A tyrosine on a short helix is the most distinctive residue of this site on the YcfL family protein from Ferrimonas. It is the site's only aromatic side chain, with aspartates just beyond it and strands and loops rich in valine, threonine and glycine nearby.

Target: MRALILGLLLVIGGCSSQTAGIAVRSDTTEVRVDSYAVADDITLAEVKQRNVGGMLQGSALIISTTSTDRYWQYKFTFFDVEGFPIEVDSSNWVPLNLHGGEQRALQATANNAGAISFELVVRPATDE

The starting binder is an antibody Fv: VH: EVQLQQSGAELVRPGALVKLSCKASGFDEEDPLTHWVKQRPEQGLELIGWIFTDPDKPIYDPKFQDKASITADTSSNTAYLQLSSLTSEDTAVYYCARREKKARLYWGQGTTLTVSS VL: DIKMTQSPSSMSASLGESVTITCKASRDIYDALSWYQQKPWKSPKTLIYYADNLVDGVPSRFSGSGSGQDYSLTISSLESDDTATYYCLQNLFAIYTFGSGTKLELK

Folding the sequences together gives this model.
Amino acid sequence: MRALILGLLLVIGGCSSQTAGIAVRSDTTEVRVDSYAVADDITLAEVKQRNVGGMLQGSALIISTTSTDRYWQYKFTFFDVEGFPIEVDSSNWVPLNLHGGEQRALQATANNAGAISFELVVRPATDE
Amino acid sequence: EVQLQQSGAELVRPGALVKLSCKASGFDEEDPLTHWVKQRPEQGLELIGWIFTDPDKPIYDPKFQDKASITADTSSNTAYLQLSSLTSEDTAVYYCARREKKARLYWGQGTTLTVSS
Amino acid sequence: DIKMTQSPSSMSASLGESVTITCKASRDIYDALSWYQQKPWKSPKTLIYYADNLVDGVPSRFSGSGSGQDYSLTISSLESDDTATYYCLQNLFAIYTFGSGTKLELK
């Protein structure tokens, strides 16, 4: 299902690509919605970060709000103090099979000591 | 043709326990979420919580976590709201509601609960 | 989490007038907002979903507008049948928050 984006196409200066999913940044903890269908079926909560061995570790709780099993993928992207993404090309989509009603902790650790924040994106599994 | 049929009115004493039911029929199985909503006389609507019909995994508004217990029976497509330690504050109409076409709620007829000594 | 601030809490208006009811969300809700009509002793009835989509069978004098955090229900050319309480509801992430309601009375 596609969103009505006719009025939004004129404001293509966003910080992230359209992913047809949902996203959250650690600094705002507000969940951004790029797909209403995804927002009907999952959400993100308990967005946290800490330093482990000098590296930033990010976490969030994904919550299924549907009763059916769904196949998702998620990706963490880390940012430096100036807001630039770090090691974007090495970030990978991680598959996630989420049972109906399941709550699961998602975690990632940055490989660069300059990371101070993260973004987590979740979208339906695709043939990418 | 979707239908939500709620159990009949209840008159109970303070301190009692009551279990209300909401039977669904005709809904698309993709949207099995049943919501419970409280409305006190002359007041607005308050979400109590919601549940999947399978598996039985309720989510509550924090102010109802110690008052309400939401369950479901997938085989009968029925959701239940149990209220404990009843007081006059629990006197209200209780609605169940379920998503139709994902974007809109279909509402049951409501169940009136009166807590009276 | 998401707070909905609905105003006004009540209003009186004459037949044929146009009225507007507003709801403000505490965050962007991406048009995940519905408007409900509740008449005395009846369950709520959906008027509008996804901010501006009119439910089939609802008179076209009802319209919804808004985006982001700010949403409005407009009833043009009021009729006696429009005496009711009106609620907004945000349904982002299927975790619903209701506005406090607007009681509309006709003269």

Numbering runs sequentially along each chain, without an antibody numbering scheme. All structures and outcomes here are model predictions, not experimental findings.

At the start, the heavy-chain residues P32, L33, F52 and K57 cover the target's T65–S67 loop and G101. On the other side, light-chain R27 forms a salt bridge with target E30, light-chain Y30 lies against target R32, V33 and Y36, and light-chain F93 rests on target V31, V33, A39 and T43. Each candidate is made from, and compared with, the best design so far, called the template.

## Candidate 1: heavy-chain P55M

Heavy-chain P55M likely leaves complex formation unaffected. The proline in CDR-H2 only grazes target G100, while the longer methionine lies against G100 and G101. Glycines offer no side chain to interlock with, which may be why the extra contact earns nothing. The template keeps proline.

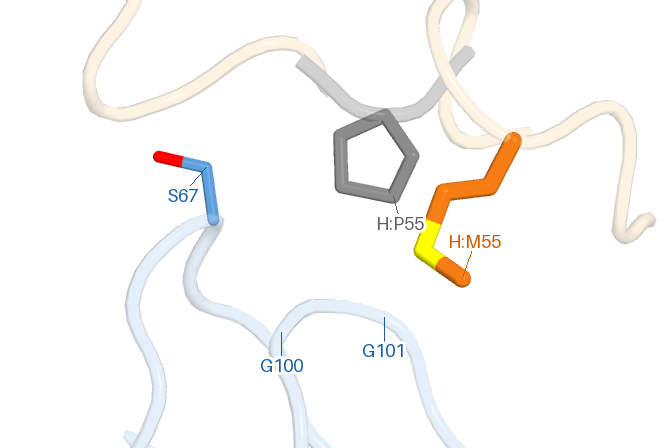
Heavy-chain P55M near target S67, G100 and G101, with the old side chain gray, the new one orange and target residues blue. In every panel, a dashed line is a polar contact in that particular model; the text counts only contacts that most of the models share.

## Candidate 2: heavy-chain A103R

Under heavy-chain A103R, the interface is predicted to become stronger. The alanine in CDR-H3 has no steady contact with the target, whereas arginine reaches D40 on the target helix and forms a salt bridge. Heavy-chain E30 also gains a backbone hydrogen bond to target S67. Pairing an acidic side chain with a long, positive one is the likely source of the gain. R103 enters the template.

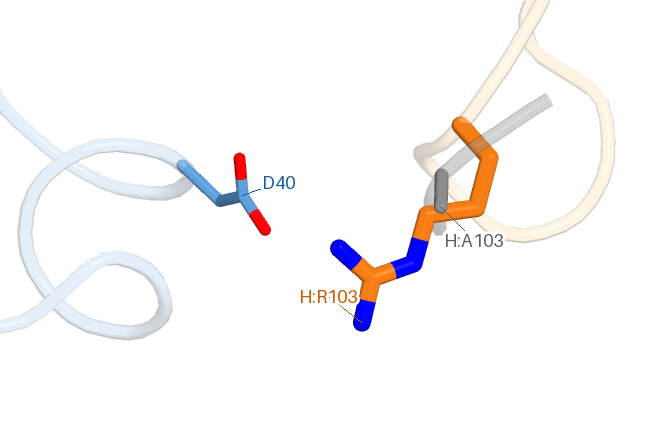
Heavy-chain A103R with target D40.

## Candidate 3: heavy-chain F52H

Heavy-chain F52H matches the template in predicted binding. In CDR-H2, phenylalanine lies against target T65, T66, S67 and G101. Histidine keeps most of that contact, and its ring nitrogens allow hydrogen bonds to the backbone of T66 and G101.

The pose shifts, however. Heavy-chain W50 and K57 gain packing on target T43 and Q103, while heavy-chain E30 and R99 lose hydrogen bonds to the target loop and light-chain Y30 leaves target Y36. Gains and losses seem to cancel, and the template is unchanged.

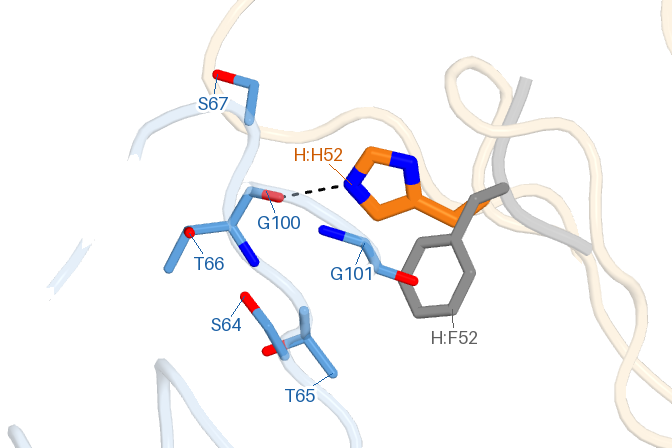
Heavy-chain F52H beside target S64–S67, G100 and G101, with the old binder laid onto the new pose.

## Candidate 4: light-chain D28G

The computed verdict on light-chain D28G is improved binding. The aspartate in CDR-L1 makes no steady contact, but the glycine forms a backbone-to-backbone hydrogen bond with target T29. The pose shifts: light-chain R27 moves its packing from target E30 to T29, light-chain Q69 hydrogen-bonds to T29, and heavy-chain K102 settles against target D40.

Removing the side chain may let the loop approach the target more comfortably, though with so much moving, no one contact can take the credit. G28 is carried forward.

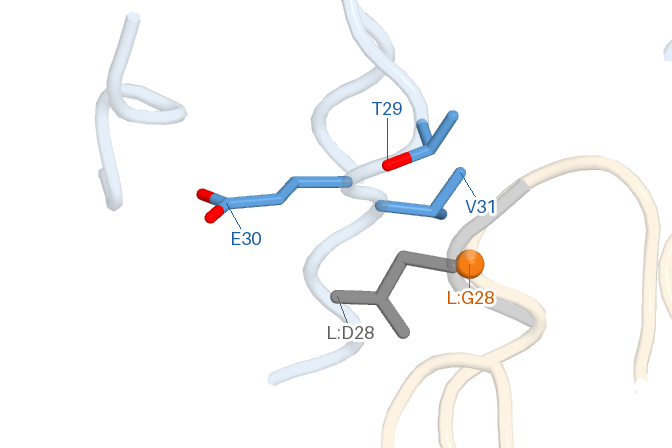
Light-chain D28G beside target T29, E30 and V31, with the old binder laid onto the new pose.

## Candidate 5: heavy-chain F52H with light-chain Y30S

Predicted binding after heavy-chain F52H/light-chain Y30S is better than that of the template. Histidine again hydrogen-bonds to the backbone of target T66 and G101. In CDR-L1, serine gives up the tyrosine's packing on target R32 but keeps both the contact with V33 and the hydrogen bond to its backbone. Heavy-chain E29 gains a backbone hydrogen bond to target S67, while the light-chain hydrogen bonds to T29 disappear.

F52H alone was neutral, but on an earlier template, so the gain could belong to either mutation or to their combination. Both join the template.

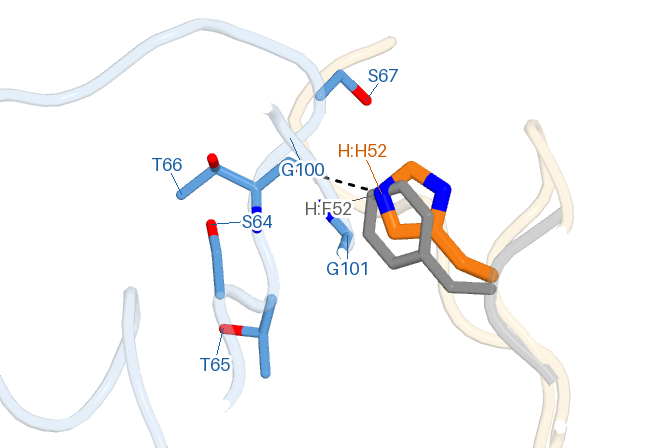
Heavy-chain F52H with target S64–S67, G100 and G101.

## Candidate 6: heavy-chain E29D

The heavy-chain E29D change is expected to be neutral for binding. This CDR-H1 residue hydrogen-bonds to target S67 through its backbone, and aspartate does the same. Shortening a side chain need not disturb a bond made by the main chain. The template keeps E29.

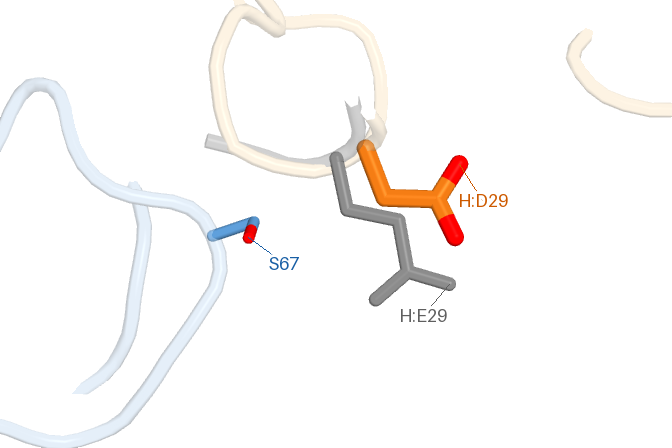
Heavy-chain E29D with target S67.

## Candidate 7: light-chain G28Y/A94D

Light-chain G28Y/A94D likely disfavors complex formation. Tyrosine packs against target E30, which glycine only brushes. In CDR-L3, the backbone of A94 hydrogen-bonds to target T43 and to the backbone of L44. Aspartate loses both bonds and simply rests on A45, and light-chain L92 loses its own bond to T43.

Here a side-chain change does disturb main-chain bonds, perhaps because a charged group fits poorly against this strand. The bulky tyrosine could also be responsible. Neither mutation is kept.

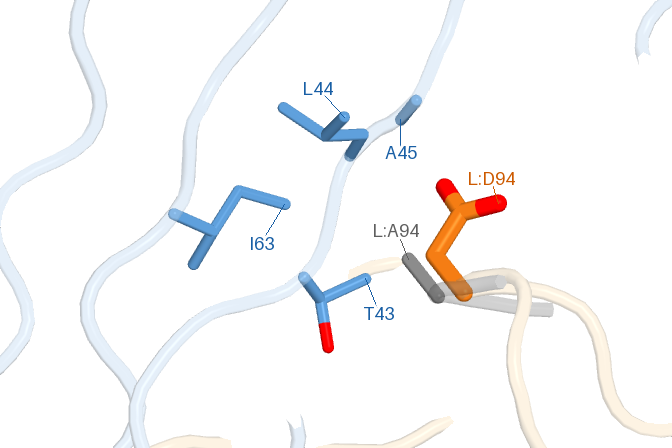
Light-chain A94D with target T43, L44, A45 and I63.

## Candidate 8: heavy-chain E30D

Under heavy-chain E30D, the modelled interface becomes neither stronger nor weaker. The CDR-H1 glutamate has only glancing contact with the target. Aspartate gains a hydrogen bond to the backbone of target S67 and a salt bridge with R70, but it also sits near the negative D41. Attraction and repulsion may offset each other, and E30 stays.

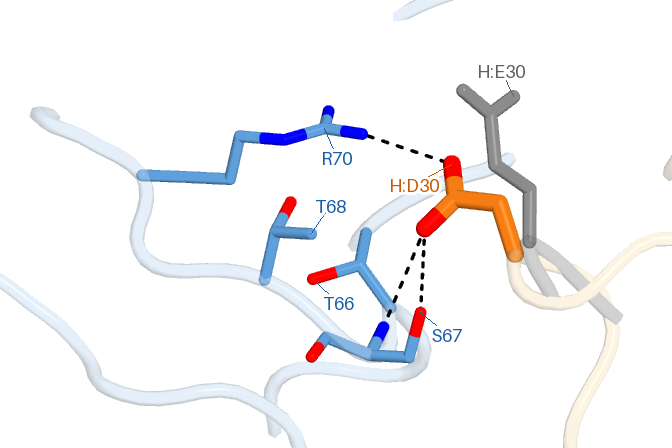
Heavy-chain E30D with target T66, S67, T68 and R70.

## Candidate 9: heavy-chain R99F with light-chain L92G

Heavy-chain R99F/light-chain L92G stands level with the template in the predictions. In CDR-H3, arginine hydrogen-bonds to the backbone of target D40, while phenylalanine finds no steady contact. In CDR-L3, glycine loses the leucine's packing on target V31 and its backbone hydrogen bond to T43.

Light-chain G28 gains a backbone bond with target V31, which may compensate, but the contacts do not fully explain why these losses are tolerated. The template is retained.

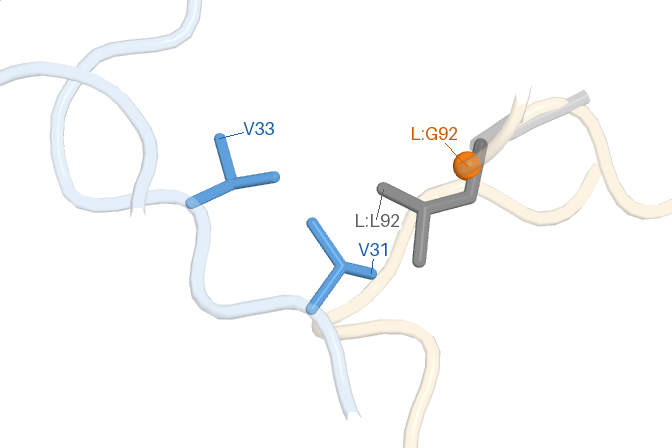
Light-chain L92G with target V31 and V33.

## Candidate 10: light-chain G28V/S30T

For light-chain G28V/S30T, the predicted verdict is reduced binding. Valine adds packing on target E30. Threonine adds packing on target R32, and its hydrogen bond goes to the backbone of V31, where serine's goes to V33.

Both new residues branch at the beta carbon, which restricts backbone shape and may suit this loop poorly. Their effects cannot be separated, although this is again a weaker candidate with a larger, uncharged residue at light-chain 28. Both are dropped.

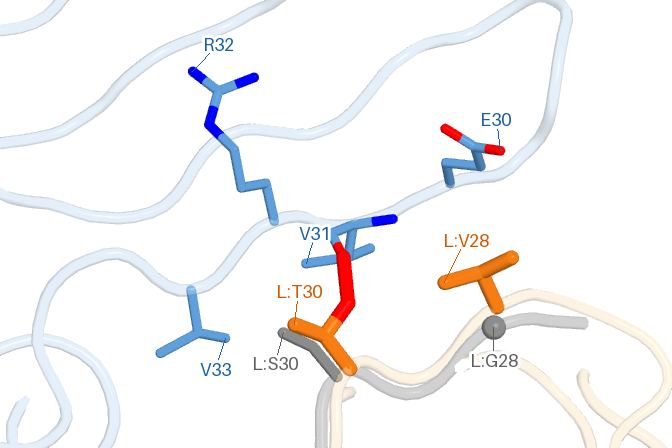
Light-chain G28V/S30T with target E30, V31, R32 and V33.

## Candidate 11: light-chain A32L

With light-chain A32L, computed binding is better than the template's. The CDR-L1 alanine makes no steady contact, whereas leucine reaches target V33 and Y36. Heavy-chain R99 also gains a hydrogen bond to the backbone of target T65. A valine and an aromatic ring are natural partners for leucine, so the gain plausibly comes from burying nonpolar surface. L32 becomes part of the template.

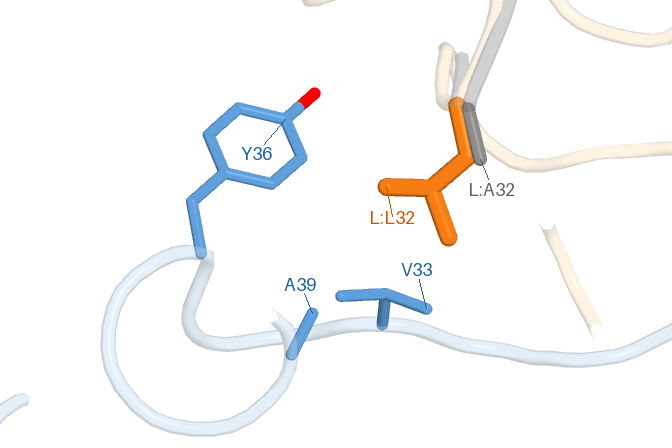
Light-chain A32L with target V33, Y36 and A39.

## Candidate 12: heavy-chain K57N with light-chain G28D

The heavy-chain K57N/light-chain G28D change is predicted neither to help nor to hurt binding. In CDR-H2, asparagine keeps the lysine's packing and backbone hydrogen bond with target Q103, and adds a bond to the backbone of G101. The restored aspartate forms a backbone-to-backbone bond with target T29, so that bond does not require glycine.

The advantage of G28 may depend on the surrounding design, or N57 may mask its loss. The template stays as it is.

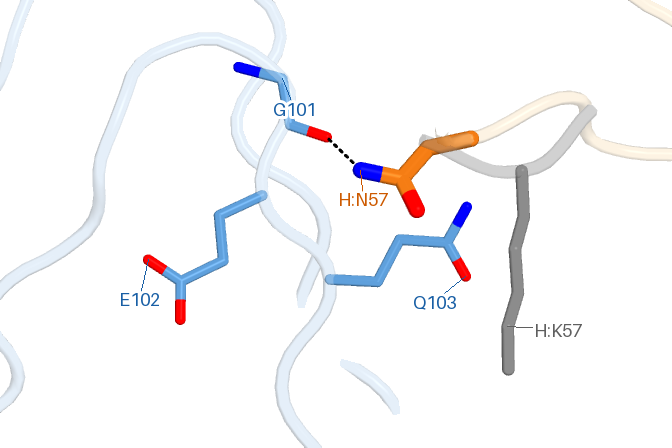
Heavy-chain K57N with target G101, E102 and Q103.

## Candidate 13: heavy-chain E30Y/P32S

Heavy-chain E30Y/P32S is likely to make complex formation less favorable. Both original CDR-H1 residues touch the target only lightly. Tyrosine adds backbone hydrogen bonds with target S67 and packs on T68, while serine merely skims S67.

The losses lie elsewhere: heavy-chain H52 gives up its bond to target G101, and heavy-chain K102 loses its packing on D40 and its salt bridge with D41. Adding a large ring or removing a rigid proline may unsettle the neighboring loops. The pair is discarded.

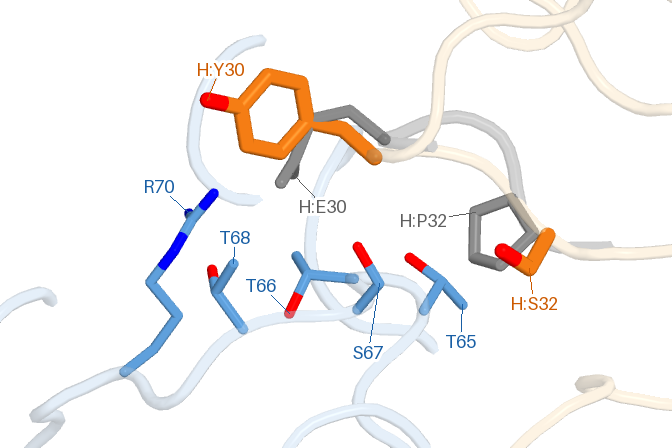
Heavy-chain E30Y/P32S with target T65–T68 and R70.

## Candidate 14: heavy-chain E30D

Under heavy-chain E30D, now on the template containing light-chain L32, the interface is expected to keep the same strength. Glutamate brushes target S67, and aspartate brushes T65, S67 and T68 without the earlier salt bridge to R70. The outcome is neutral with or without that bridge, suggesting that it matters little. E30 remains.

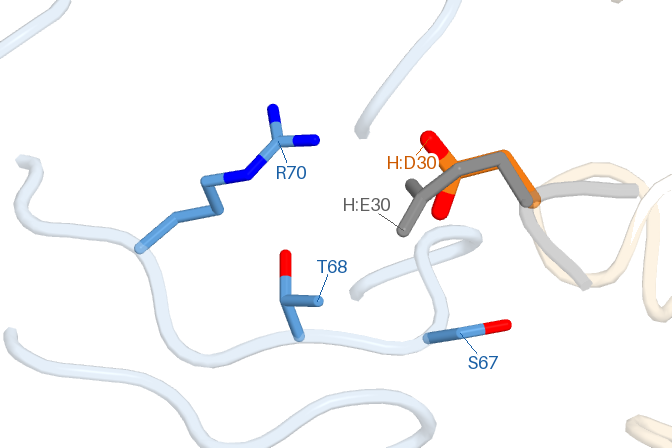
Heavy-chain E30D with target S67, T68 and R70.

## Candidate 15: light-chain D31N

Light-chain D31N equals the template in modelled binding. The CDR-L1 aspartate packs against target Y36 and hydrogen-bonds to it, while the similarly shaped asparagine keeps only the packing. Heavy-chain R99 also loses its bond to the backbone of target T65. Neither hydrogen bond appears essential. The template keeps D31.

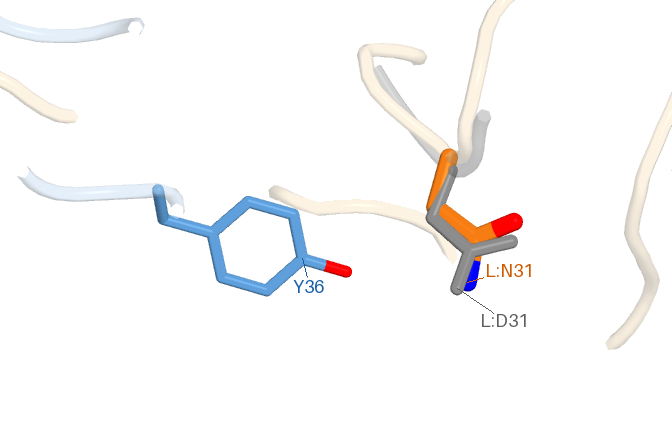
Light-chain D31N with target Y36.

## Candidate 16: light-chain Y50M

The verdict computed for light-chain Y50M is weaker binding. In CDR-L2, tyrosine both packs on target Y36 and hydrogen-bonds to D40. Methionine keeps contact with Y36 but has no hydroxyl to offer D40. New hydrogen bonds from light-chain S30 to target V31 and Y36 do not make up the difference.

Heavy-chain R99 loses its bond to target T65, but that also happens in the neutral candidate 15. The missing hydroxyl or aromatic ring is therefore the likelier cause, and Y50 stays.

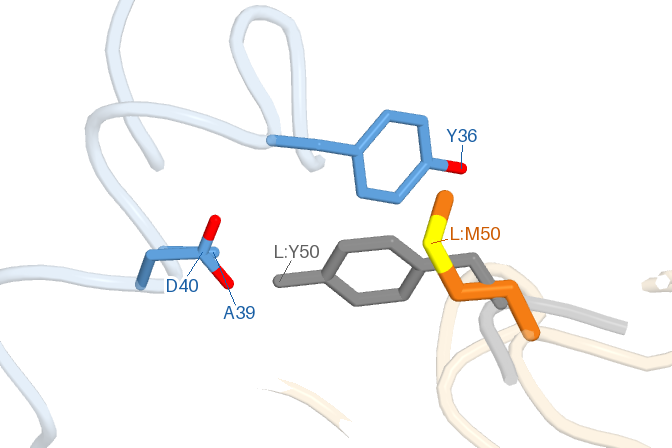
Light-chain Y50M with target Y36, A39 and D40.

## What the target wants

The best design overall is candidate 11, which carries heavy-chain F52H/A103R and light-chain D28G/Y30S/A32L. Its predicted binding is far better than that of the start, and its interface is modelled with confidence.

Final design: VH: EVQLQQSGAELVRPGALVKLSCKASGFDEEDPLTHWVKQRPEQGLELIGWIHTDPDKPIYDPKFQDKASITADTSSNTAYLQLSSLTSEDTAVYYCARREKKRRLYWGQGTTLTVSS VL: DIKMTQSPSSMSASLGESVTITCKASRGISDLLSWYQQKPWKSPKTLIYYADNLVDGVPSRFSGSGSGQDYSLTISSLESDDTATYYCLQNLFAIYTFGSGTKLELK

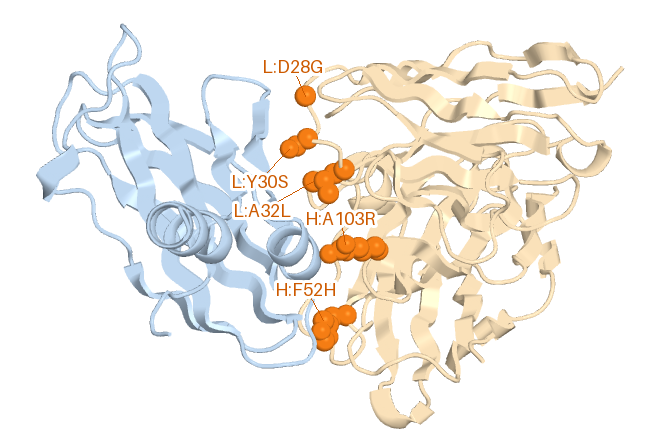
The whole final complex, with the target pale blue, the binder pale orange and the side chains that differ from the start as orange spheres.

The predictions favor a binder that engages the target helix with both nonpolar and charged groups. Target V33 and Y36 suit a nonpolar side chain such as leucine at light-chain 32. Target D40 suits arginine at heavy-chain 103 and tyrosine at light-chain 50, with heavy-chain K102 pairing with the adjacent D41.

Around the helix, the favored design relies on backbone hydrogen bonds. Heavy-chain H52 reaches target T66 and G101, and light-chain S30 reaches V33, a pair of residues that gained only when introduced together. Light-chain A94 lies along target T43 and L44, beside light-chain F93 on the nonpolar V24, V31 and L44.

The predictions argue against replacing light-chain Y50 with methionine. Less certainly, since these mutations came in pairs, they discourage tyrosine or valine at light-chain 28, threonine at light-chain 30, aspartate at light-chain 94, and heavy-chain E30Y/P32S. Added contacts at heavy-chain 30 and 55 bring no predicted gain, so the better prospects lie in matching side-chain chemistry to target V33, Y36 and D40.